The target is a DUF2087 domain-containing protein from Amycolatopsis.

Target sequence: MASPEALVSALADPERLMLFARICTSPDGLPIAEDRHTAKLAMRLVSAGIVTVDGDRYRAVPQAFRDSLAKPANDPLEALFSRGRLTAIPRPGKLRQALLVKLAEQFEPGRVYTEPEVRAKLAAIYEDHAALRRYLVDAGLLQRSNDGRAYGRPAEARSGLETDGRRTHV

Starting nanobody, numbered sequentially along the chain: QVQLQESGGGLVQPGGSLRLSCIASGRSIDSMNWGWFRQVPGKERTFVSGIVSNRGATYYVNSVKGRFTISRDRAKNTVYLQMNSLKPEDTAVYYCAALDWDDDEEYWGQGTQVTVSS

Co-folded model of the target and the binder:
Amino acid sequence: MASPEALVSALADPERLMLFARICTSPDGLPIAEDRHTAKLAMRLVSAGIVTVDGDRYRAVPQAFRDSLAKPANDPLEALFSRGRLTAIPRPGKLRQALLVKLAEQFEPGRVYTEPEVRAKLAAIYEDHAALRRYLVDAGLLQRSNDGRAYGRPAEARSGLETDGRRTHV
Amino acid sequence: QVQLQESGGGLVQPGGSLRLSCIASGRSIDSMNWGWFRQVPGKERTFVSGIVSNRGATYYVNSVKGRFTISRDRAKNTVYLQMNSLKPEDTAVYYCAALDWDDDEEYWGQGTQVTVSS
Repeated sequence: MASPEALVSALADPERLMLFARICTSPDGLPIAEDRHTAKLAMRLVSAGIVTVDGDRYRAVPQAFRDSLAKPANDPLEALFSRGRLTAIPRPGKLRQALLVKLAEQFEPGRVYTEPEVRAKLAAIYEDHAALRRYLVDAGLLQRSNDGRAYGRPAEARSGLETDGRRTHV
Repeated sequence: QVQLQESGGGLVQPGGSLRLSCIASGRSIDSMNWGWFRQVPGKERTFVSGIVSNRGATYYVNSVKGRFTISRDRAKNTVYLQMNSLKPEDTAVYYCAALDWDDDEEYWGQGTQVTVSS
């Protein structure tokens, strides 16, 4: 099933767009042409999935557009980033949780981090790094020591447990 | 860069059969769309049959439908055209062509002559 971007790319040429329009307006289907140029244009439309071959005719597949909107062709999580930086924190829900899990992967399991180290990693991603740190701790994806000087990632995803150990790094 | 080599043409009587082969080098046949075209002297190349690799869709112009079959062998990086029930009007030079999915680059073989004559 093609992504919305693949469908747009297939129609982003004026001649392919016009051929698709001719196919759409041919109630019995458009005969497969022997013309070399038309055959090339049509192959691209068939590859995108918006045209199919039925016997010796091309037919439009308008359902492909509806299907592309239901398909998770783009990773919604990757859409939150521009040039490696987070553009916005989504509202509470599944997408925010997925974001926080991805961000927690920045931290090595078993390693202890200082607050400045945590700040530096998160500030590289988003301007409001303190909010990200707070959300990571609240979700149990980053654990804060009792004295607040150390942070660590639990081995399992989502842990509400606080570490009882102290490790002091600058 | 893609290089294509056709083979399998020849002289055959009406009603006979031939199988054309197109061996590709330089790129996997799964990464492109394929077509067979034919040319009668003094005329332009015309489309015969095509295969859209990512869909597995095959299609044919009306004049050859039911008689010709396009296929491929991924292990040999080869595209075939099985031609049955050949007619004198099928006489032509047959070319295979490869089209890149992402741009409109066309790659062509040198052609193979098919002659259908009694």

All structures and binding outcomes here were computed by a prediction model, and none was measured experimentally.

The first candidate changed Arg55 to Asn in the binder's CDR2. The arginine had rested against target Ser47 and hydrogen-bonded to the backbone of Ser47 and Ala48. Predicted affinity fell, so the starting design was kept. Asn55 held no lasting contact, probably being too short to reach that backbone, and binder Phe47 lost its contact with target Met43.

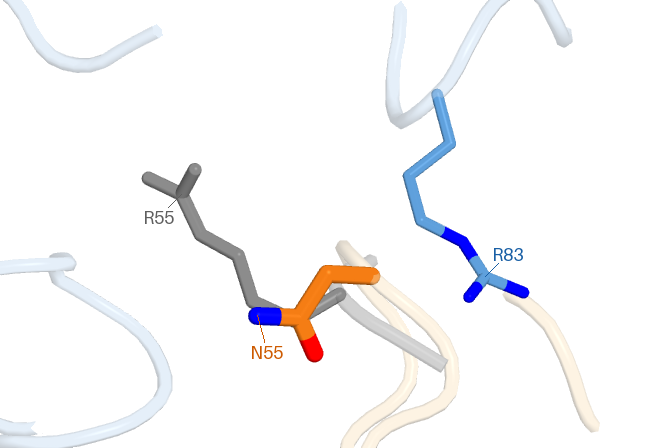
Arg55 to Asn near target Arg83, with the old binder laid onto the new pose (old side chain gray, new one orange, target residues blue). Each close-up shows one of several predicted models, with close polar atoms joined by dashes; the text counts only contacts that most of the models share.

Next came Arg55 to Leu and Tyr59 to Lys in CDR2, with Asp104 to Gln in CDR3. On the target, Arg55 had held Ser47 and Ala48, Tyr59 had covered Ile32, Met43, Val53 and Tyr58, and Asp104 had made a backbone hydrogen bond to Lys40. The set was predicted to weaken binding severely and was dropped. No reliable complex emerged. A charge on Tyr59's hydrophobic patch is a plausible cause, though it was not tested alone.

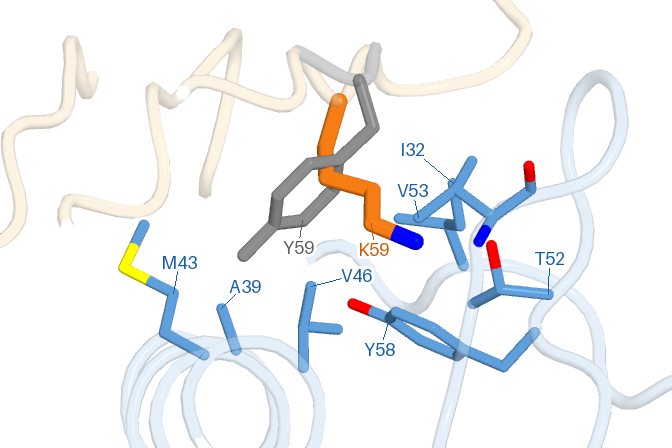
Tyr59 to Lys, laid onto the earlier pose, with target Ile32, Met43, Val53 and Tyr58.

Another candidate combined Val52 to Arg and Arg55 to Asn in CDR2 with Leu99 to Glu in CDR3. All three had met one target helix: Val52 at Val46 and Ser47, Arg55 at Ser47 and Ala48, and Leu99 at Lys40. Predicted affinity fell far below that of the starting design. The binder could not be placed with confidence, perhaps because two nonpolar contact residues had become charged.

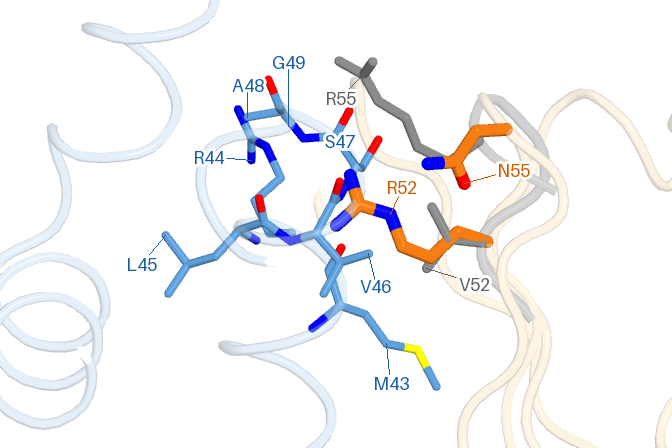
Val52 to Arg and Arg55 to Asn, laid onto the earlier pose, along target Met43 through Gly49.

Asn33 to Asp in CDR1 was then paired with Arg55 to Leu. Asn33 had only grazed target Met43 and Ser47, while Arg55 had bonded to the target backbone. This pair was predicted to strengthen binding and became the best design so far. In a shifted pose, Asp33 lay against Met43 and hydrogen-bonded to Ser47, Leu55 had no stable partner, and binder Tyr59 left target Tyr58. The new hydrogen bond may have helped, but this candidate could not separate the two changes.

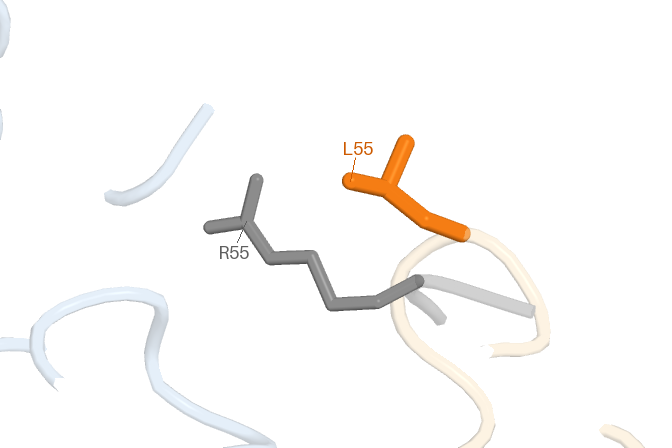
Arg55 to Leu, with the old binder laid onto the new pose and no target residue close enough to draw.

Onto that design went Val52 to Ile, plus Asp102 to Leu and Asp103 to Thr in CDR3. Val52 had touched target Val46 and Ser47, and neither aspartate had a persistent contact. The changes were predicted to diminish binding and were discarded. Ile52 kept the same partners and binder Asp104 gained a salt bridge to target Arg16, so the contacts did not explain the decline.

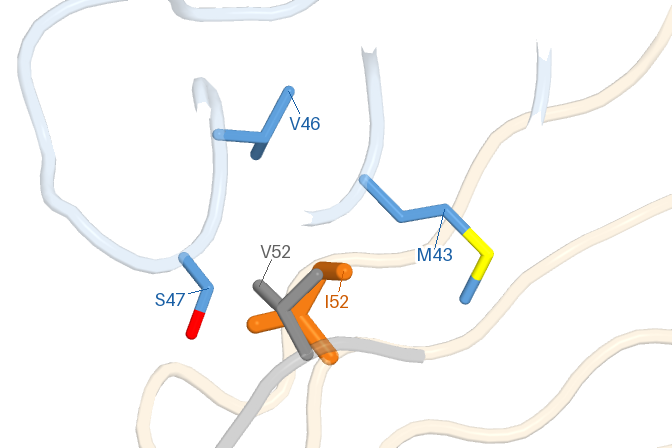
Val52 to Ile beside target Met43, Val46 and Ser47.

The next candidate changed Asp33 to Lys and, in CDR3, Trp101 to Asp and Asp104 to Tyr. Asp33 had engaged target Met43 and Ser47, Trp101 had brushed Arg44 and Ser47, and Asp104 had no regular partner in this design. Predicted affinity fell sharply, and none was kept. There was no dependable pose to inspect, but a long, positive lysine may fit poorly where aspartate had met Ser47.

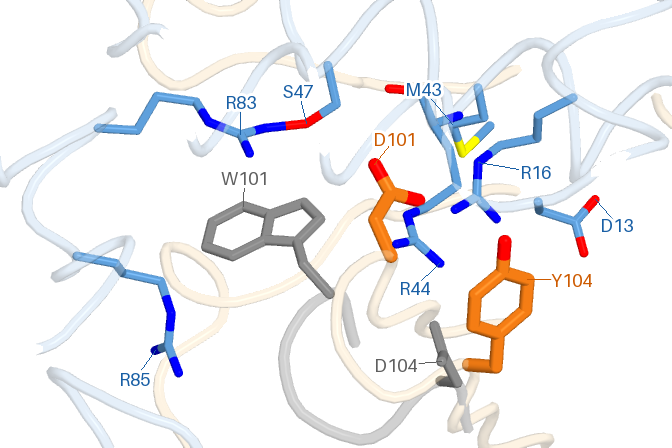
Asp104 to Tyr and Trp101 to Asp, laid onto the earlier pose, with target Arg16, Met43, Arg44 and Ser47.

Leu99 to Lys was tried alone, at a CDR3 position that had nestled against target Lys40 and Met43. It was predicted to impair binding greatly, so leucine stayed. The model found no convincing arrangement for the complex. Lysine likely spoiled a hydrophobic contact while bringing a like charge next to Lys40.

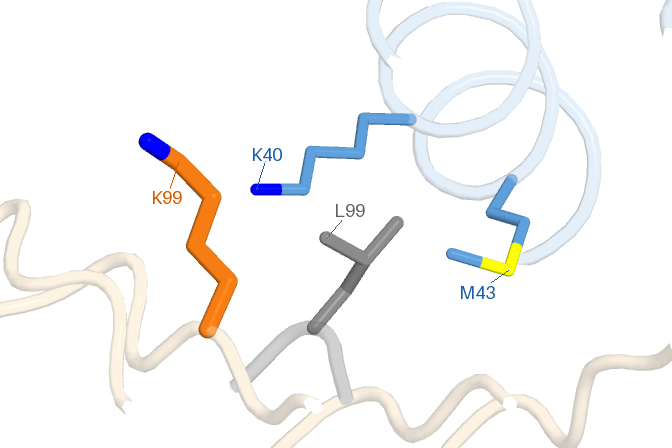
Leu99 to Lys with target Lys40 and Met43.

Gly35 to Leu in CDR1, Ser53 to Leu in CDR2 and Glu106 to Met in CDR3 came together. On the target, Gly35 had skimmed Met43, Ser53 had skimmed Ser47 and Arg83, and Glu106 had formed salt bridges with Arg36 and Lys40. This candidate was predicted to weaken binding substantially and was set aside. Leu35 reached Met43 while binder Phe47 lost it, Leu53 found no partner, and Met106 still touched Lys40 but made neither salt bridge. Binder Phe37 and Leu99 gained contacts with target Ala39 and Arg44, respectively, but binder Arg45 came close to target Arg36. Poorer charge pairing may have outweighed the added packing.

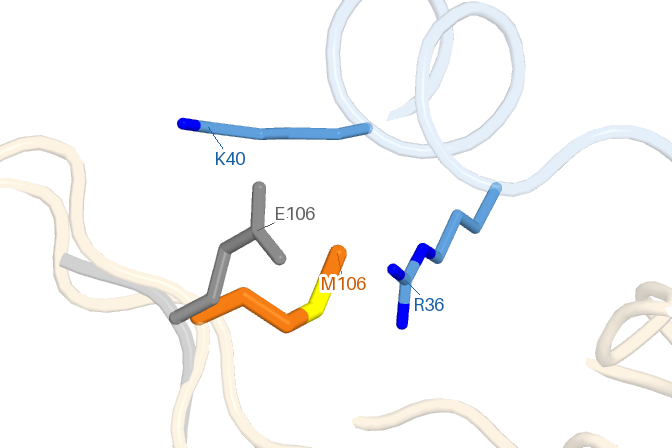
Glu106 to Met with target Arg36 and Lys40.

Asn54 to Leu replaced a CDR2 residue that had hydrogen-bonded to the backbone of target Ser47. Predicted affinity hardly moved, and asparagine was retained. Leu54 lightly touched target Ser47 and Thr87, binder Trp101 settled against Ser47, and binder Asp33 lost its contact with target Met43. That backbone bond appeared dispensable.

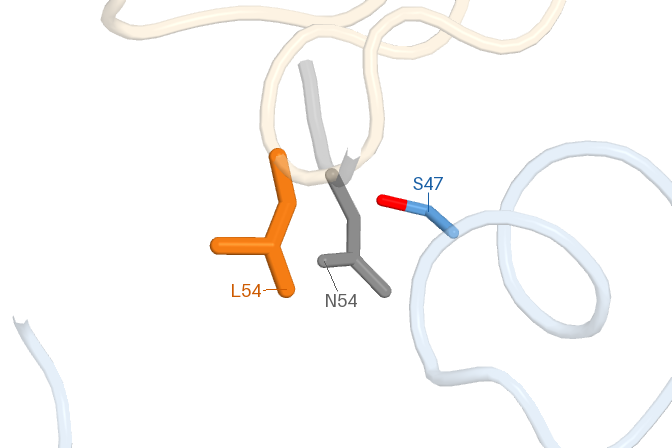
Asn54 to Leu near target Ser47, with the old binder laid onto the new pose.

Trp34 to Phe altered a CDR1 residue with only marginal contact to target Met43. Predicted affinity rose, making this the best design so far. Phe34 was just as peripheral, so the contacts offered no explanation. This position usually faces a nanobody's core, where a smaller ring might let the neighboring loops sit better.

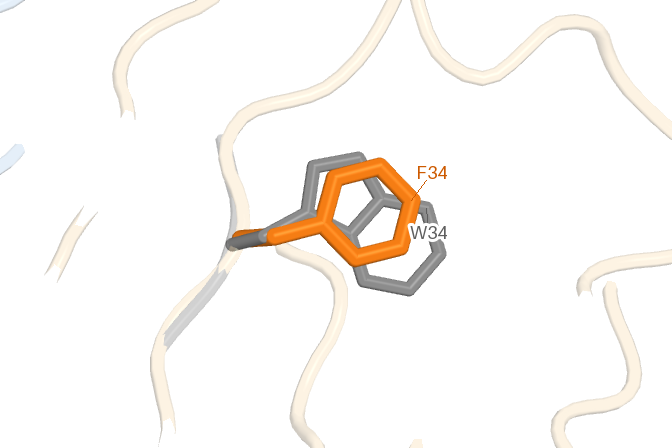
Trp34 to Phe, with no target residue near enough to show.

With Phe34 in place, Asp33 to Asn restored the starting residue where aspartate had touched target Met43 and hydrogen-bonded to Ser47. The reversal was predicted to diminish binding, so Asp33 stayed. Asn33 kept both contacts, binder Leu99 gained one with target Lys40, and binder Trp101 added a backbone hydrogen bond to target Arg44. Aspartate's advantage may therefore lie in its negative charge near this basic helix.

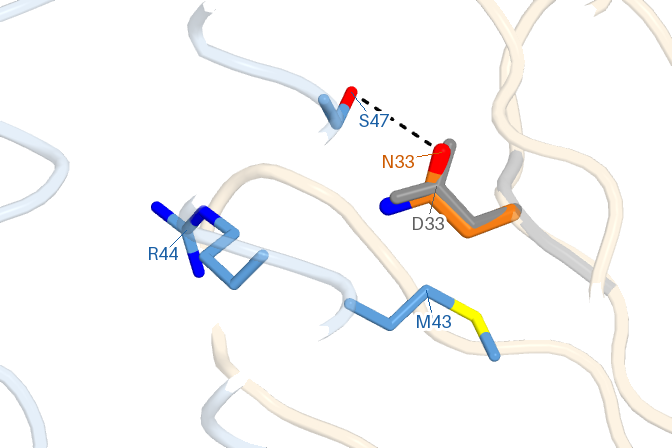
Asp33 to Asn with target Met43, Arg44 and Ser47, the old binder laid onto the new pose.

Val52 to Ile was then tested by itself, at the contact with target Val46 and Ser47. Binding was predicted to be essentially unchanged, and valine remained. Ile52 touched the same residues, while binder Asp33 slipped off target Met43. The site seemed to tolerate an extra methyl group without rewarding it.

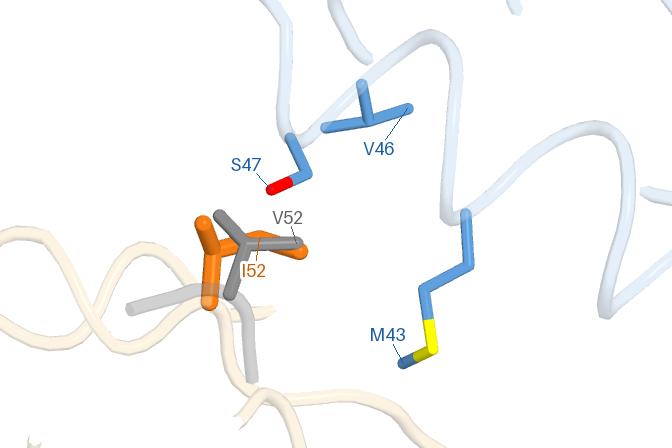
Val52 to Ile with target Met43, Val46 and Ser47.

In CDR3, Asp100 to Arg was combined with Trp101 to Pro. Asp100 had no consistent contact, whereas Trp101 had lain across target Lys40, Met43 and Arg44. Predicted affinity held about level, and the pair was not adopted. Pro101 rested on Arg44, which Arg100 only grazed. Binder Leu99 gained contact with Lys40 and binder Asp104 formed a salt bridge with target Arg16, possibly offsetting the loss of the large ring.

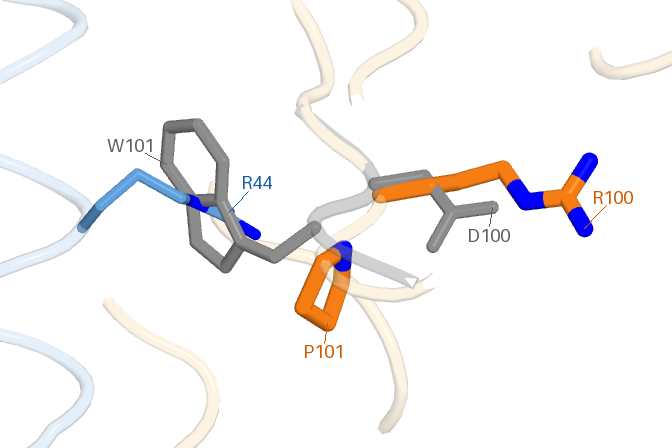
Trp101 to Pro and Asp100 to Arg near target Arg44, with the old binder laid onto the new pose.

Another candidate joined Asp33 to Asn, Val52 to Ile and Asn54 to Arg. All three had touched target Ser47, Asn54 only faintly, with Asp33 also meeting Met43 and Val52 meeting Val46. The trio was predicted to impair binding and was dropped. Asn33 kept only its Ser47 bond, Ile52 kept both partners, and Arg54 bonded to the Ser47 backbone. CDR3 gained polar contacts with target Arg16, Lys40 and Arg44. A decline despite these additions was consistent with the earlier cost of losing Asp33.

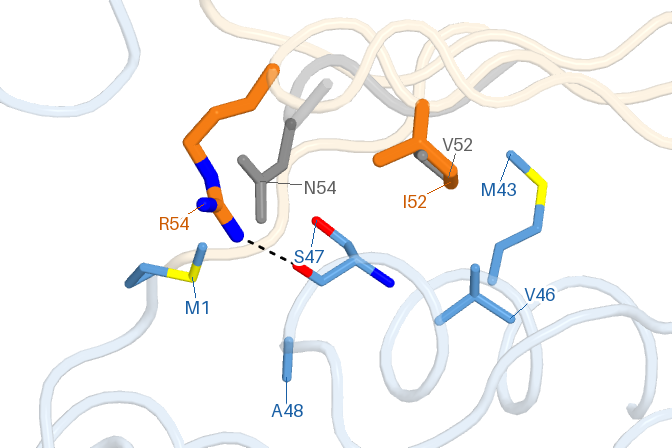
Val52 to Ile and Asn54 to Arg with target Met43, Val46, Ser47 and Ala48, the old binder laid onto the new pose.

Asn54 to Arg was also made alone, replacing that faint contact with target Ser47. Predicted affinity stayed about the same, leaving the best design so far in place. Here Arg54 held no lasting contact, suggesting that this position contributed little and pointing again to Asn33 in the previous candidate.

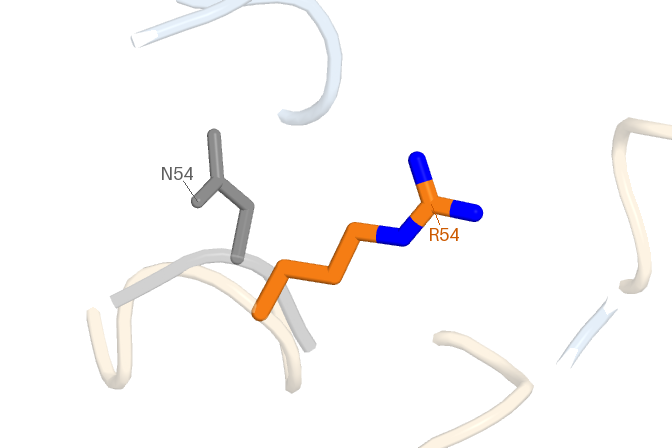
Asn54 to Arg, with the old binder laid onto the new pose and no target residue within drawing range.

Met32 to Phe in CDR1 was combined with Val52 to Ile and Ala57 to Leu in CDR2. Of the old residues, only Val52 had steadily touched the target, at Val46 and Ser47. The combination was predicted to boost binding and was kept. Ile52 now also reached target Met43, Leu57 brushed Val46 and Thr52, and Phe32 made no regular contact. Binder Trp101 gained a hydrogen bond to Ser47, while Asp33 lost its Met43 contact. Since Ile52 alone had been neutral, the gain probably needed one or both of the other changes, perhaps through altered loop packing.

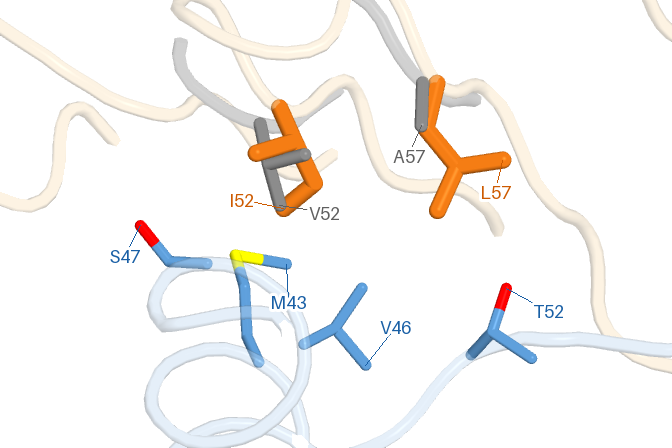
Val52 to Ile and Ala57 to Leu with target Met43, Val46, Ser47 and Thr52.

That candidate was the best overall, and was predicted to improve binding greatly over the start. It carried Met32 to Phe, Asn33 to Asp, Trp34 to Phe, Val52 to Ile, Arg55 to Leu and Ala57 to Leu.

Final sequence: QVQLQESGGGLVQPGGSLRLSCIASGRSIDSFDFGWFRQVPGKERTFVSGIISNLGLTYYVNSVKGRFTISRDRAKNTVYLQMNSLKPEDTAVYYCAALDWDDDEEYWGQGTQVTVSS

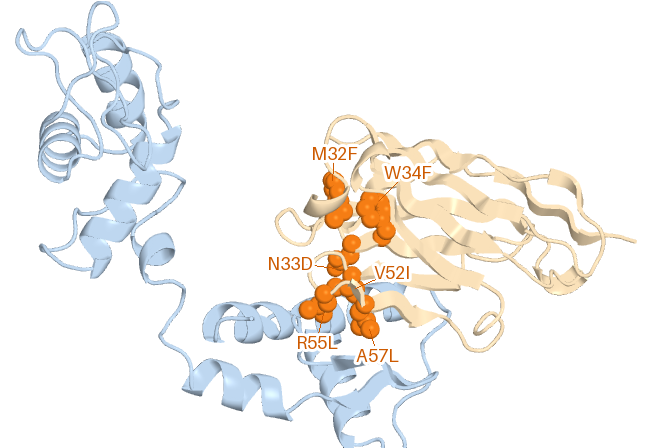
The whole final complex, with the target pale blue, the binder pale orange and side chains that differ from the start as orange spheres.

Overall, the predictions favored a binder that met the target helix from Arg36 to Ser47 with both acidic and hydrophobic side chains. Binder Glu106 paired with target Arg36 and Lys40, Asp104 paired with Lys40, and Asp33, preferred over asparagine, bonded to Ser47. Binder Ile52, Leu99 and Trp101 surrounded target Met43, although Trp101 could be replaced along with Asp100 at little predicted cost. Aromatic residues carried much of the rest: binder Phe37 and Trp108 on target Arg36, Phe47 on Ile32, Glu34, Ala39 and Met43, and Tyr59 on Ile32 and Val53.

Elsewhere in the binder, the predictions preferred phenylalanine to tryptophan at 34 and tolerated leucine or arginine at 54. They argued against lysine at 99 and, in the starting design, asparagine at 55. Less certainly, because those changes came in groups, they also disfavored putting charges at 52 or 59 and replacing the CDR3 acids at 102, 103, 104 and 106 with neutral residues.